# Nanobody mutations against ribosomal protein uS17c

The target was small ribosomal subunit protein uS17c from Cyanidium caldarium.

Target sequence: MSAKEIIGIVITKSLDKTAIVKTQSKSSHERYVKIIKKVKKYTVHDRENISRVGDKVIILQTRPLSKTKRWVIKSIL

Starting nanobody, numbered sequentially along the chain: DVQLQASGGGSVQAGGSLRLSCVASQNLSDDVTMGWYRQVPGSQRERVALIYKTNKNYAGSVEGRFTISRDNAKNSIYLQMNNLKPEDSAVYYCRAIDFRSYWGQGTQVTVSS

Computed backbone of the complex, before any changes:
């Protein structure tokens, strides 16, 4: 199985070994000239607390670590 | 597992230059982030520079003065430090990040007024 990688920004580190990561994508609507931004938030496992708020990170989709953690920090950019 | 060997520290006068080197024990691909951190006694290690593929990221206090680079043929990263200031004095550590952290031993940089 191929693993999915996403780039985002760490916005919260309130829980130990957990980061909340925000991603941003753009979409164009056929009937509008405007670009519509999509913001998604991910609960990400950060086992060694390698990230901090504001970091640009690569997250990788994994098997569920908990009900809310299906992602891990792969690296920091 | 990855072992990192940092070198190149020393003493210099303010305004001087040093080049740090970090050699990895095995080939690391460009998609493994590597970088430099520094620590003064009583403080946490602070990020200085990261490199991932062609992307380079610097702490604001060193931007324009320090340059990180990678030579994949030598399994090495470098930190060219120019226009050094006394506040740059610290122990410098290299780091590789691939789902976890791998740290080298520190190399001391001392900048005199």
């Amino acid at each position: 199985m191929s693993a999915k990688e996403i780039i985002g920004i760490v916005i919260t580190k309130s829980l130990d070994k957990t980061a909340i990561v925000k991603t941003q994508s753009k979409s164009s609507h056929e009937r509008y000239v405007k670009i519509i931004k999509k913001v998604k938030k991910y609960t990400v496992h950060d086992r060694e607390n390698i990230s901090r708020v504001g970091d640009k990170v690569i997250i990788l989709q994994t098997r569920p670590l908990s009900k809310t953690k299906r992602w891990v920090i792969k690296s920091i950019l | 597992d990855v072992q990192l060997q940092a070198s190149g520290g020393g003493s210099v006068q303010a305004g001087g230059s040093l080049r740090l080197s970090c050699v990895a024990s095995q080939n690391l691909s460009d998609d493994v982030t590597m970088g430099w951190y520094r620590q003064v006694p009583g403080s946490q290690r602070e990020r200085v520079a990261l490199i991932y593929k062609t992307n380079k990221n610097y702490a604001g206090s060193v931007e324009g003065r320090f340059t990180i680079s990678r030579d994949n043929a030598k399994n090495s990263i470098y930190l060219q430090m120019n226009n050094l200031k006394p506040e740059d004095s610290a122990v410098y550590y290299c780091r590789a990040i691939d789902f976890r952290s791998y740290w080298g031993q520190g190399t001391q940089v001392t900048v005199s007024s």

Every structure and outcome here reflects a computed prediction of the interface, not a laboratory measurement.

## CDR2, CDR3 and the target's C-terminal strand

The first mutant put serine in place of Tyr52 and lysine in place of Arg95 in the starting nanobody, the initial template. In short, the prediction was far worse. Tyr52 had rested against target Ile58 and Leu77, while Arg95 had only grazed target Ile50 and Ile76. The mutant could not be placed reliably, perhaps because serine left those hydrophobic side chains uncovered.

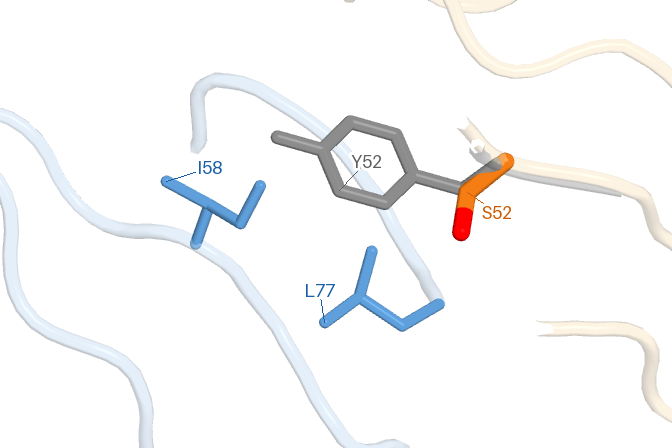
Serine (new, orange) in place of Tyr52 (old, gray), overlaid on the template's pose beside target Ile58 and Leu77 (blue). Here and below, any dashes link polar atoms that lie close in one sampled model; only those that persist from model to model count as bonds in the text.

Relative to the template, arginine in place of Asn57 and tyrosine in place of Asp98 seemed to favor complex formation in the model. Two marginal contacts firmed up: Arg57 hydrogen-bonded to the backbone of target Leu77, and Tyr98 lay against target Lys74. Arginine's longer reach may have helped, as may a ring's ability to cover lysine's hydrocarbon stem. This mutant became the template.

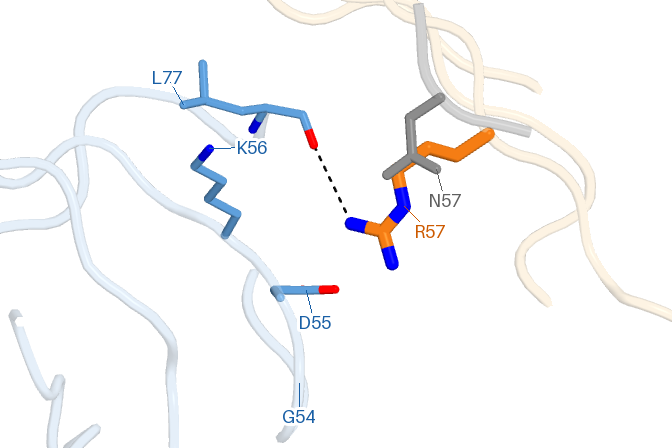
Arginine in place of Asn57, with target Gly54, Asp55, Lys56 and Leu77.

According to the model, glutamate in place of Asp31 and lysine in place of Ser101 decreased binding. Position 31 lost its salt bridge to target Lys74, and position 101 its backbone hydrogen bond to target Glu48. The binder shifted, and Phe99 lost its hold on target Leu60, Val72 and the Lys74 backbone. New salt bridges elsewhere apparently did not compensate.

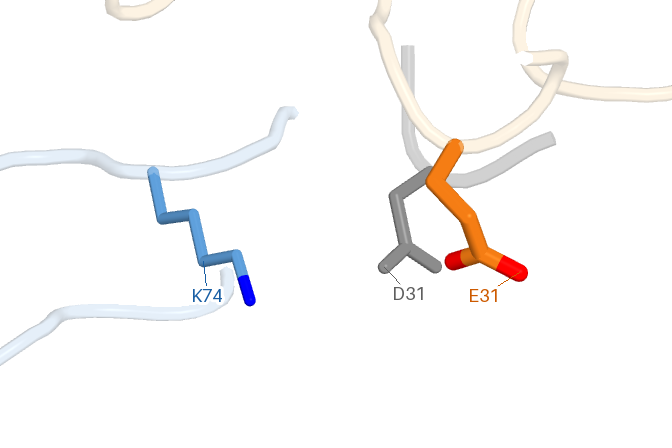
Glutamate in place of Asp31, with target Lys74.

For aspartate in place of Tyr52 and leucine in place of Asn55, the computed verdict was much worse. Tyr52 had covered target Ile58, Ser75 and Leu77, whereas Asn55 had only brushed the last of these. No dependable pose emerged. As with serine, losing the ring was a plausible cause, and a carboxylate would be a poor match for that largely nonpolar patch.

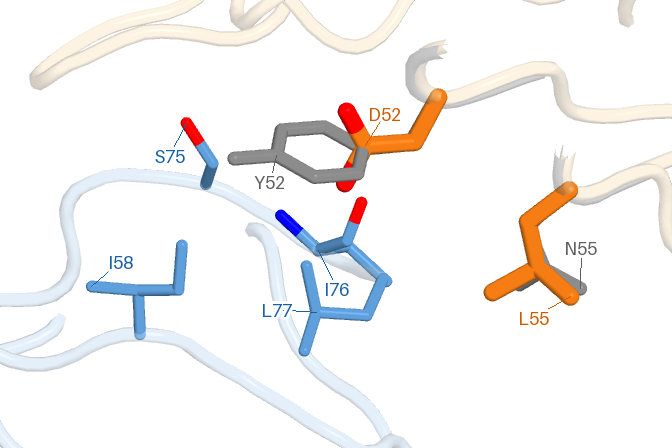
Aspartate in place of Tyr52 and leucine in place of Asn55, overlaid on the template's pose beside target Ile58, Ser75, Ile76 and Leu77.

Tryptophan in place of Phe99 and asparagine in place of Ser101 appeared to disfavor the modelled complex. Phe99 had contacted target Leu60, Val72 and Lys74, pairing backbone to backbone with that lysine, but Trp99 found no stable partner. Target Glu48 also lost its bonds to binder positions 100 and 101. The larger ring may have been hard to accommodate, although either mutation could have unsettled the loop.

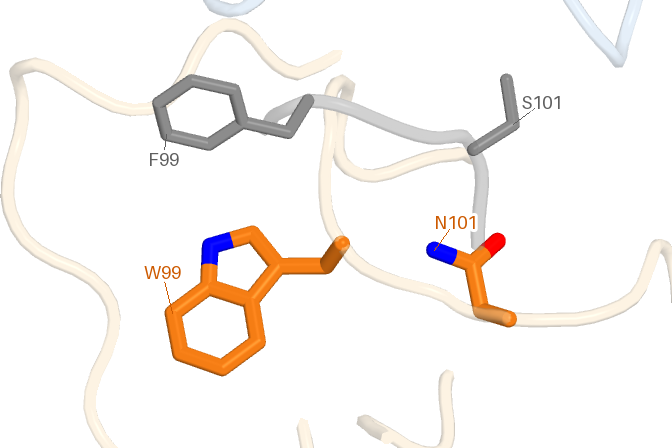
Tryptophan in place of Phe99 and asparagine in place of Ser101, with the template overlaid on the mutant's pose.

## CDR3 around target Ile50 and Lys74

The model indicated that glutamine in place of Arg57 and phenylalanine in place of Ile97 increased binding. Gln57 kept the hydrogen bond to the backbone of target Leu77. Where Ile97 had met only target Ile50, Phe97 also reached target Ile73, Lys74 and Ser75, suggesting that a broad ring filled the space better. Arg95 took over from Arg100 in the salt bridge to target Glu48. Both mutations were carried forward.

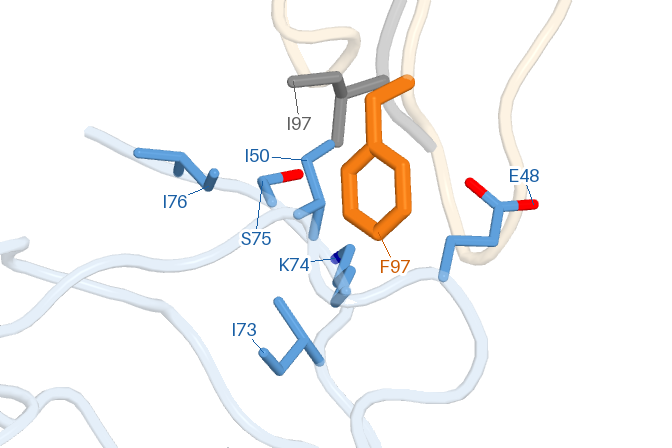
Phenylalanine in place of Ile97, with target Ile50, Ile73, Lys74 and Ser75.

Valine in place of Tyr98 and lysine in place of Ser101 were, put briefly, far worse in the prediction. Tyr98 had leaned on target Lys74, and Ser101 had hydrogen-bonded to target Glu48 through both backbone and side chain. The mutant had no convincing pose. Valine may have been too short, and lysine, despite a charge complementary to glutamate, may have fitted poorly.

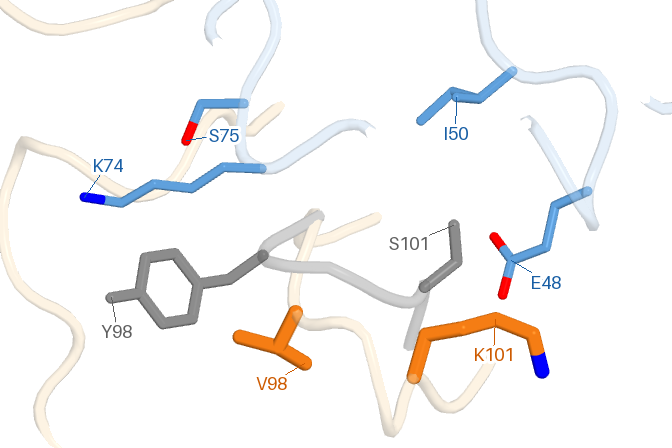
Valine in place of Tyr98 and lysine in place of Ser101, overlaid on the template's pose beside target Glu48, Ile50, Lys74 and Ser75.

Compared with the template, asparagine in place of Gln57 and serine in place of Phe97 were predicted to disfavor complex formation strongly. The binder's placement became uncertain. Serine probably could not fill the ring's space between target Ile50 and Ile73, and asparagine had earlier only grazed target Leu77, to which glutamine hydrogen-bonded.

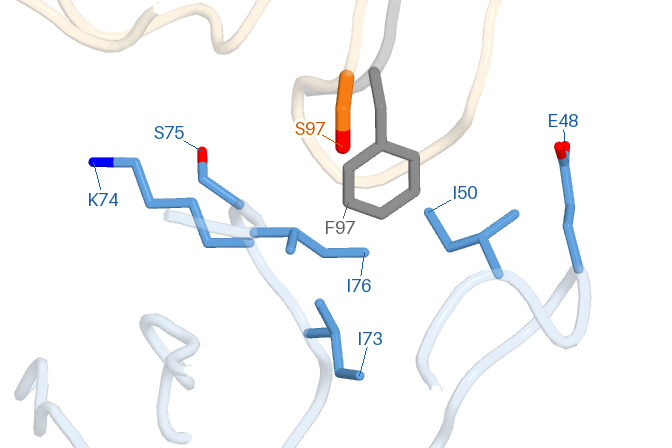
Serine in place of Phe97, with target Ile50, Ile73, Lys74 and Ser75.

In the model, arginine in place of Phe97 and lysine in place of Arg100 sharply decreased binding. Again no pose could be trusted. Arg100 had by then only skimmed target Glu48, so the likelier cause was putting a charge where Phe97 had met target Ile50 and Ile73.

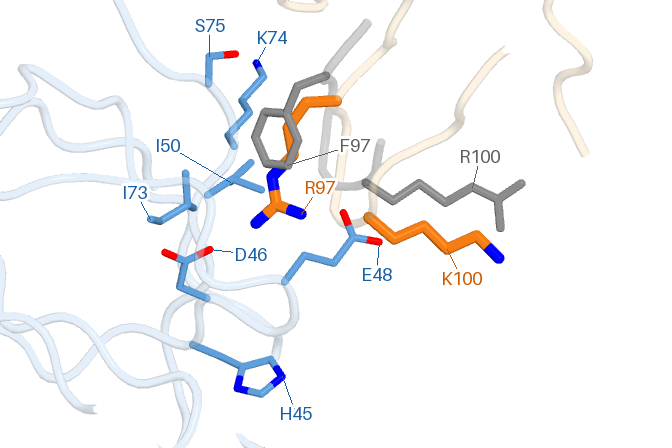
Arginine in place of Phe97 and lysine in place of Arg100, with target Glu48, Ile50, Ile73 and Lys74.

Tryptophan in place of Arg95 and leucine in place of Phe99 earned a one-word prediction: better. Trp95 gave up the salt bridge to target Glu48 but lay against target Ile76 as well as Ile50. Leu99 no longer reached target Leu60 or Val72, yet kept its packing and backbone pairing with target Lys74. Added hydrophobic burial at position 95 may have outweighed the losses, though neither mutation was tried alone. This mutant became the template.

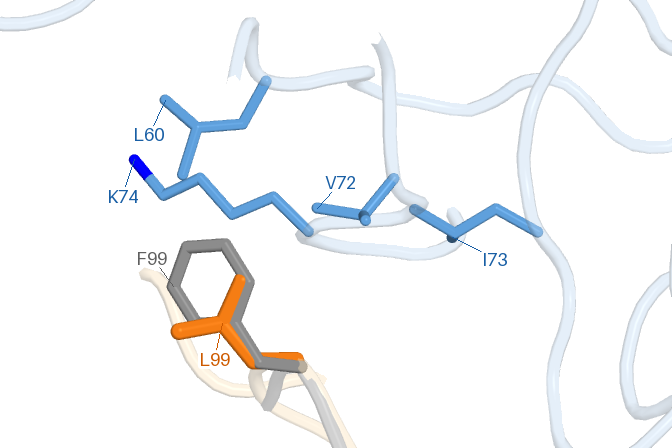
Leucine in place of Phe99, with target Leu60, Val72, Ile73 and Lys74.

Against that template, methionine in place of Phe97 and phenylalanine in place of Tyr98 seemed to disfavor the predicted complex heavily. Met97 still touched target Ile50, Ile73 and Lys74, exchanging target Ser75 for Ile76, and Phe98 stayed on target Lys74. Asp31 lost its salt bridge to that lysine, but these modest changes did not explain so large a drop.

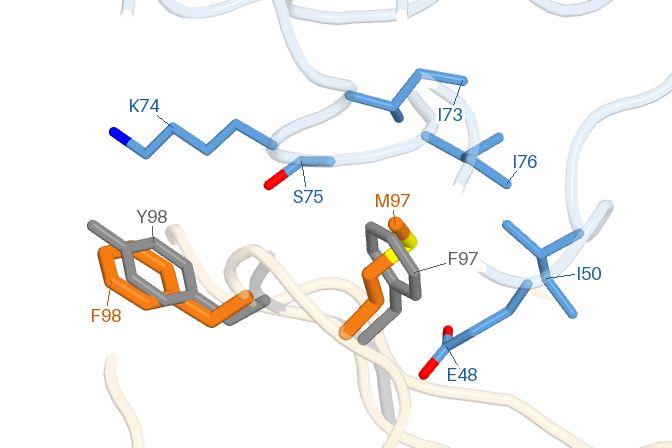
Methionine in place of Phe97 and phenylalanine in place of Tyr98, with target Ile50, Ile73, Lys74, Ser75 and Ile76.

Histidine in place of Phe97 and arginine in place of Tyr98 greatly reduced modelled binding. His97 traded broad packing for a hydrogen bond to the backbone of target Ile73, and Arg98 made only glancing contact with target Lys74. A polar ring probably suited the site poorly, and arginine may have been repelled by the lysine that Tyr98 had covered.

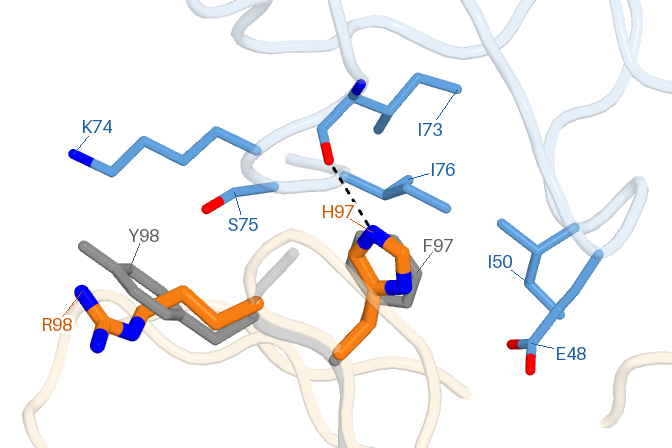
Histidine in place of Phe97 and arginine in place of Tyr98, with target Ile50, Ile73, Lys74 and Ser75.

## The CDR loops around target Lys74 and Leu77

In a word, the prediction for glutamate in place of Asp31 and arginine in place of Gln57 was neutral. Glu31 preserved the salt bridge to target Lys74 and the backbone hydrogen bond to target Ser75, while Arg57 lost the bond to target Leu77. Glutamate's tolerance here hinted that Lys101 had caused the trouble in their earlier pairing, though the template had since changed. Neither mutation was kept.

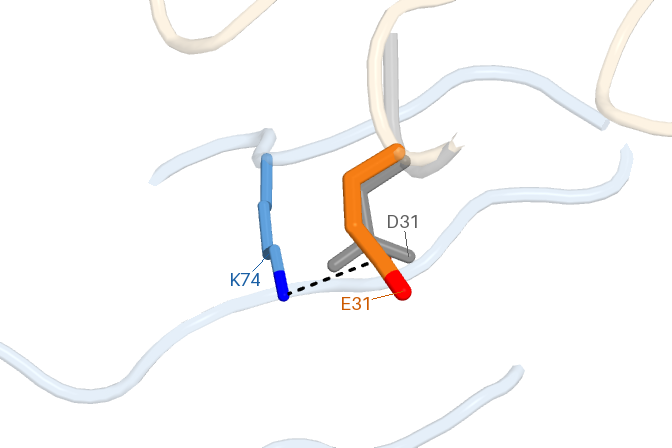
Glutamate in place of Asp31, with target Lys74.

Arginine in place of both Lys56 and Gln57 of the binder seemed to leave predicted complex formation unaffected. Position 56 had no steady partner before or after, and this time Arg57 retained the bond to the backbone of target Leu77. Asp31 lost its salt bridge, perhaps offset by new contacts from Phe97 to target Ile76 and from Trp103 to target Ile50. The template stood.

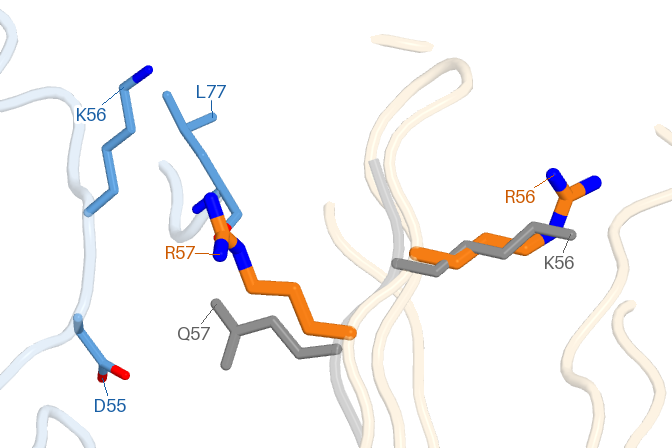
Arginine in place of binder Lys56 and Gln57, with target Asp55, Lys56 and Leu77.

According to the model, tyrosine in place of Asp31 and tryptophan in place of Leu99 decreased binding. Tyr31 lost aspartate's bonds to target Lys74 and Ser75. Trp99 kept the backbone pairing and reached target Leu60 and Val72, so covering that patch was apparently not enough. Either bulky side chain could have been responsible.

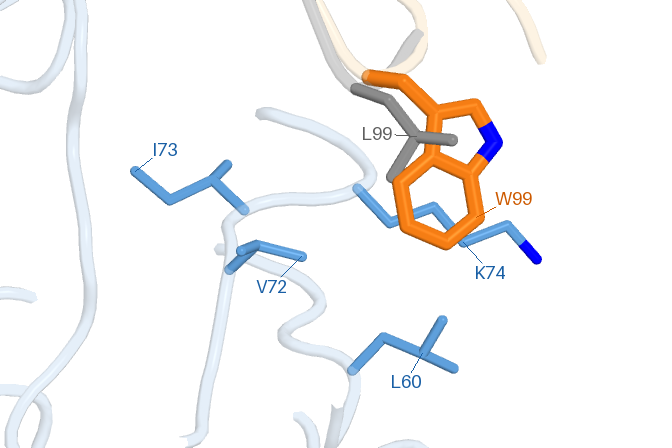
Tryptophan in place of Leu99, with target Leu60, Val72, Ile73 and Lys74.

The computed verdict on glycine in place of Asp31 and tryptophan in place of Tyr98 was neutral. Gly31 also lost the bonds to target Lys74 and Ser75, while Trp98 covered the lysine as tyrosine had. Those bonds were perhaps dispensable, or balanced by extra packing elsewhere on target Ile50 and Ile76. The template was retained.

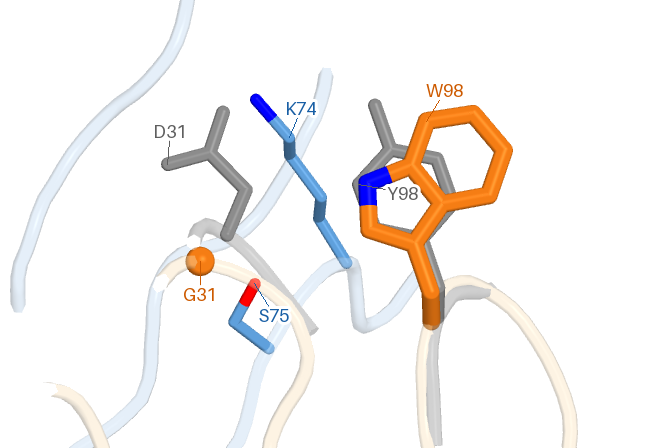
Glycine in place of Asp31 and tryptophan in place of Tyr98, with target Lys74 and Ser75.

## The whole interface

The best design carried Gln57, Trp95, Phe97, Tyr98 and Leu99. It was predicted to be far better than the start, with moderate confidence in its interface.

Final sequence: DVQLQASGGGSVQAGGSLRLSCVASQNLSDDVTMGWYRQVPGSQRERVALIYKTNKQYAGSVEGRFTISRDNAKNSIYLQMNNLKPEDSAVYYCWAFYLRSYWGQGTQVTVSS

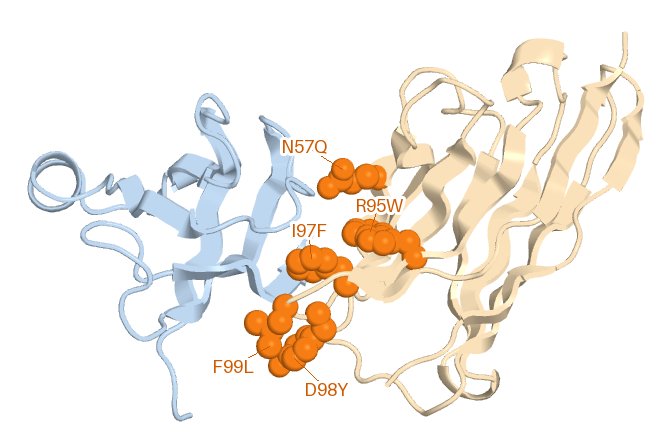
The final complex, with the target pale blue, the binder pale orange and side chains that differ from the start as orange spheres.

Because mutations came in pairs, preferences at single positions remained inferences. The predictions favored a hydrophobic CDR3 spanning target Ile50 and the C-terminal strand: phenylalanine at 97, tryptophan at 95, tyrosine or tryptophan at 98 over target Lys74, and leucine at 99 pairing with that lysine's backbone. Around this core they favored Tyr52 against target Leu77, glutamine or arginine at 57 to reach that leucine's backbone, and serine at 101 for target Glu48. Thr33 on target Ile76 and Arg47 on target Asp55 also formed part of the interface but were never varied.

The predictions disfavored mutants with small, polar, charged or flexible replacements for Phe97, those lacking the ring of Tyr52 or Tyr98, and those with tryptophan at 99 or a larger residue at 101. Salt bridges to target Glu48 and Lys74 appeared easier to give up than well-fitted aromatic packing.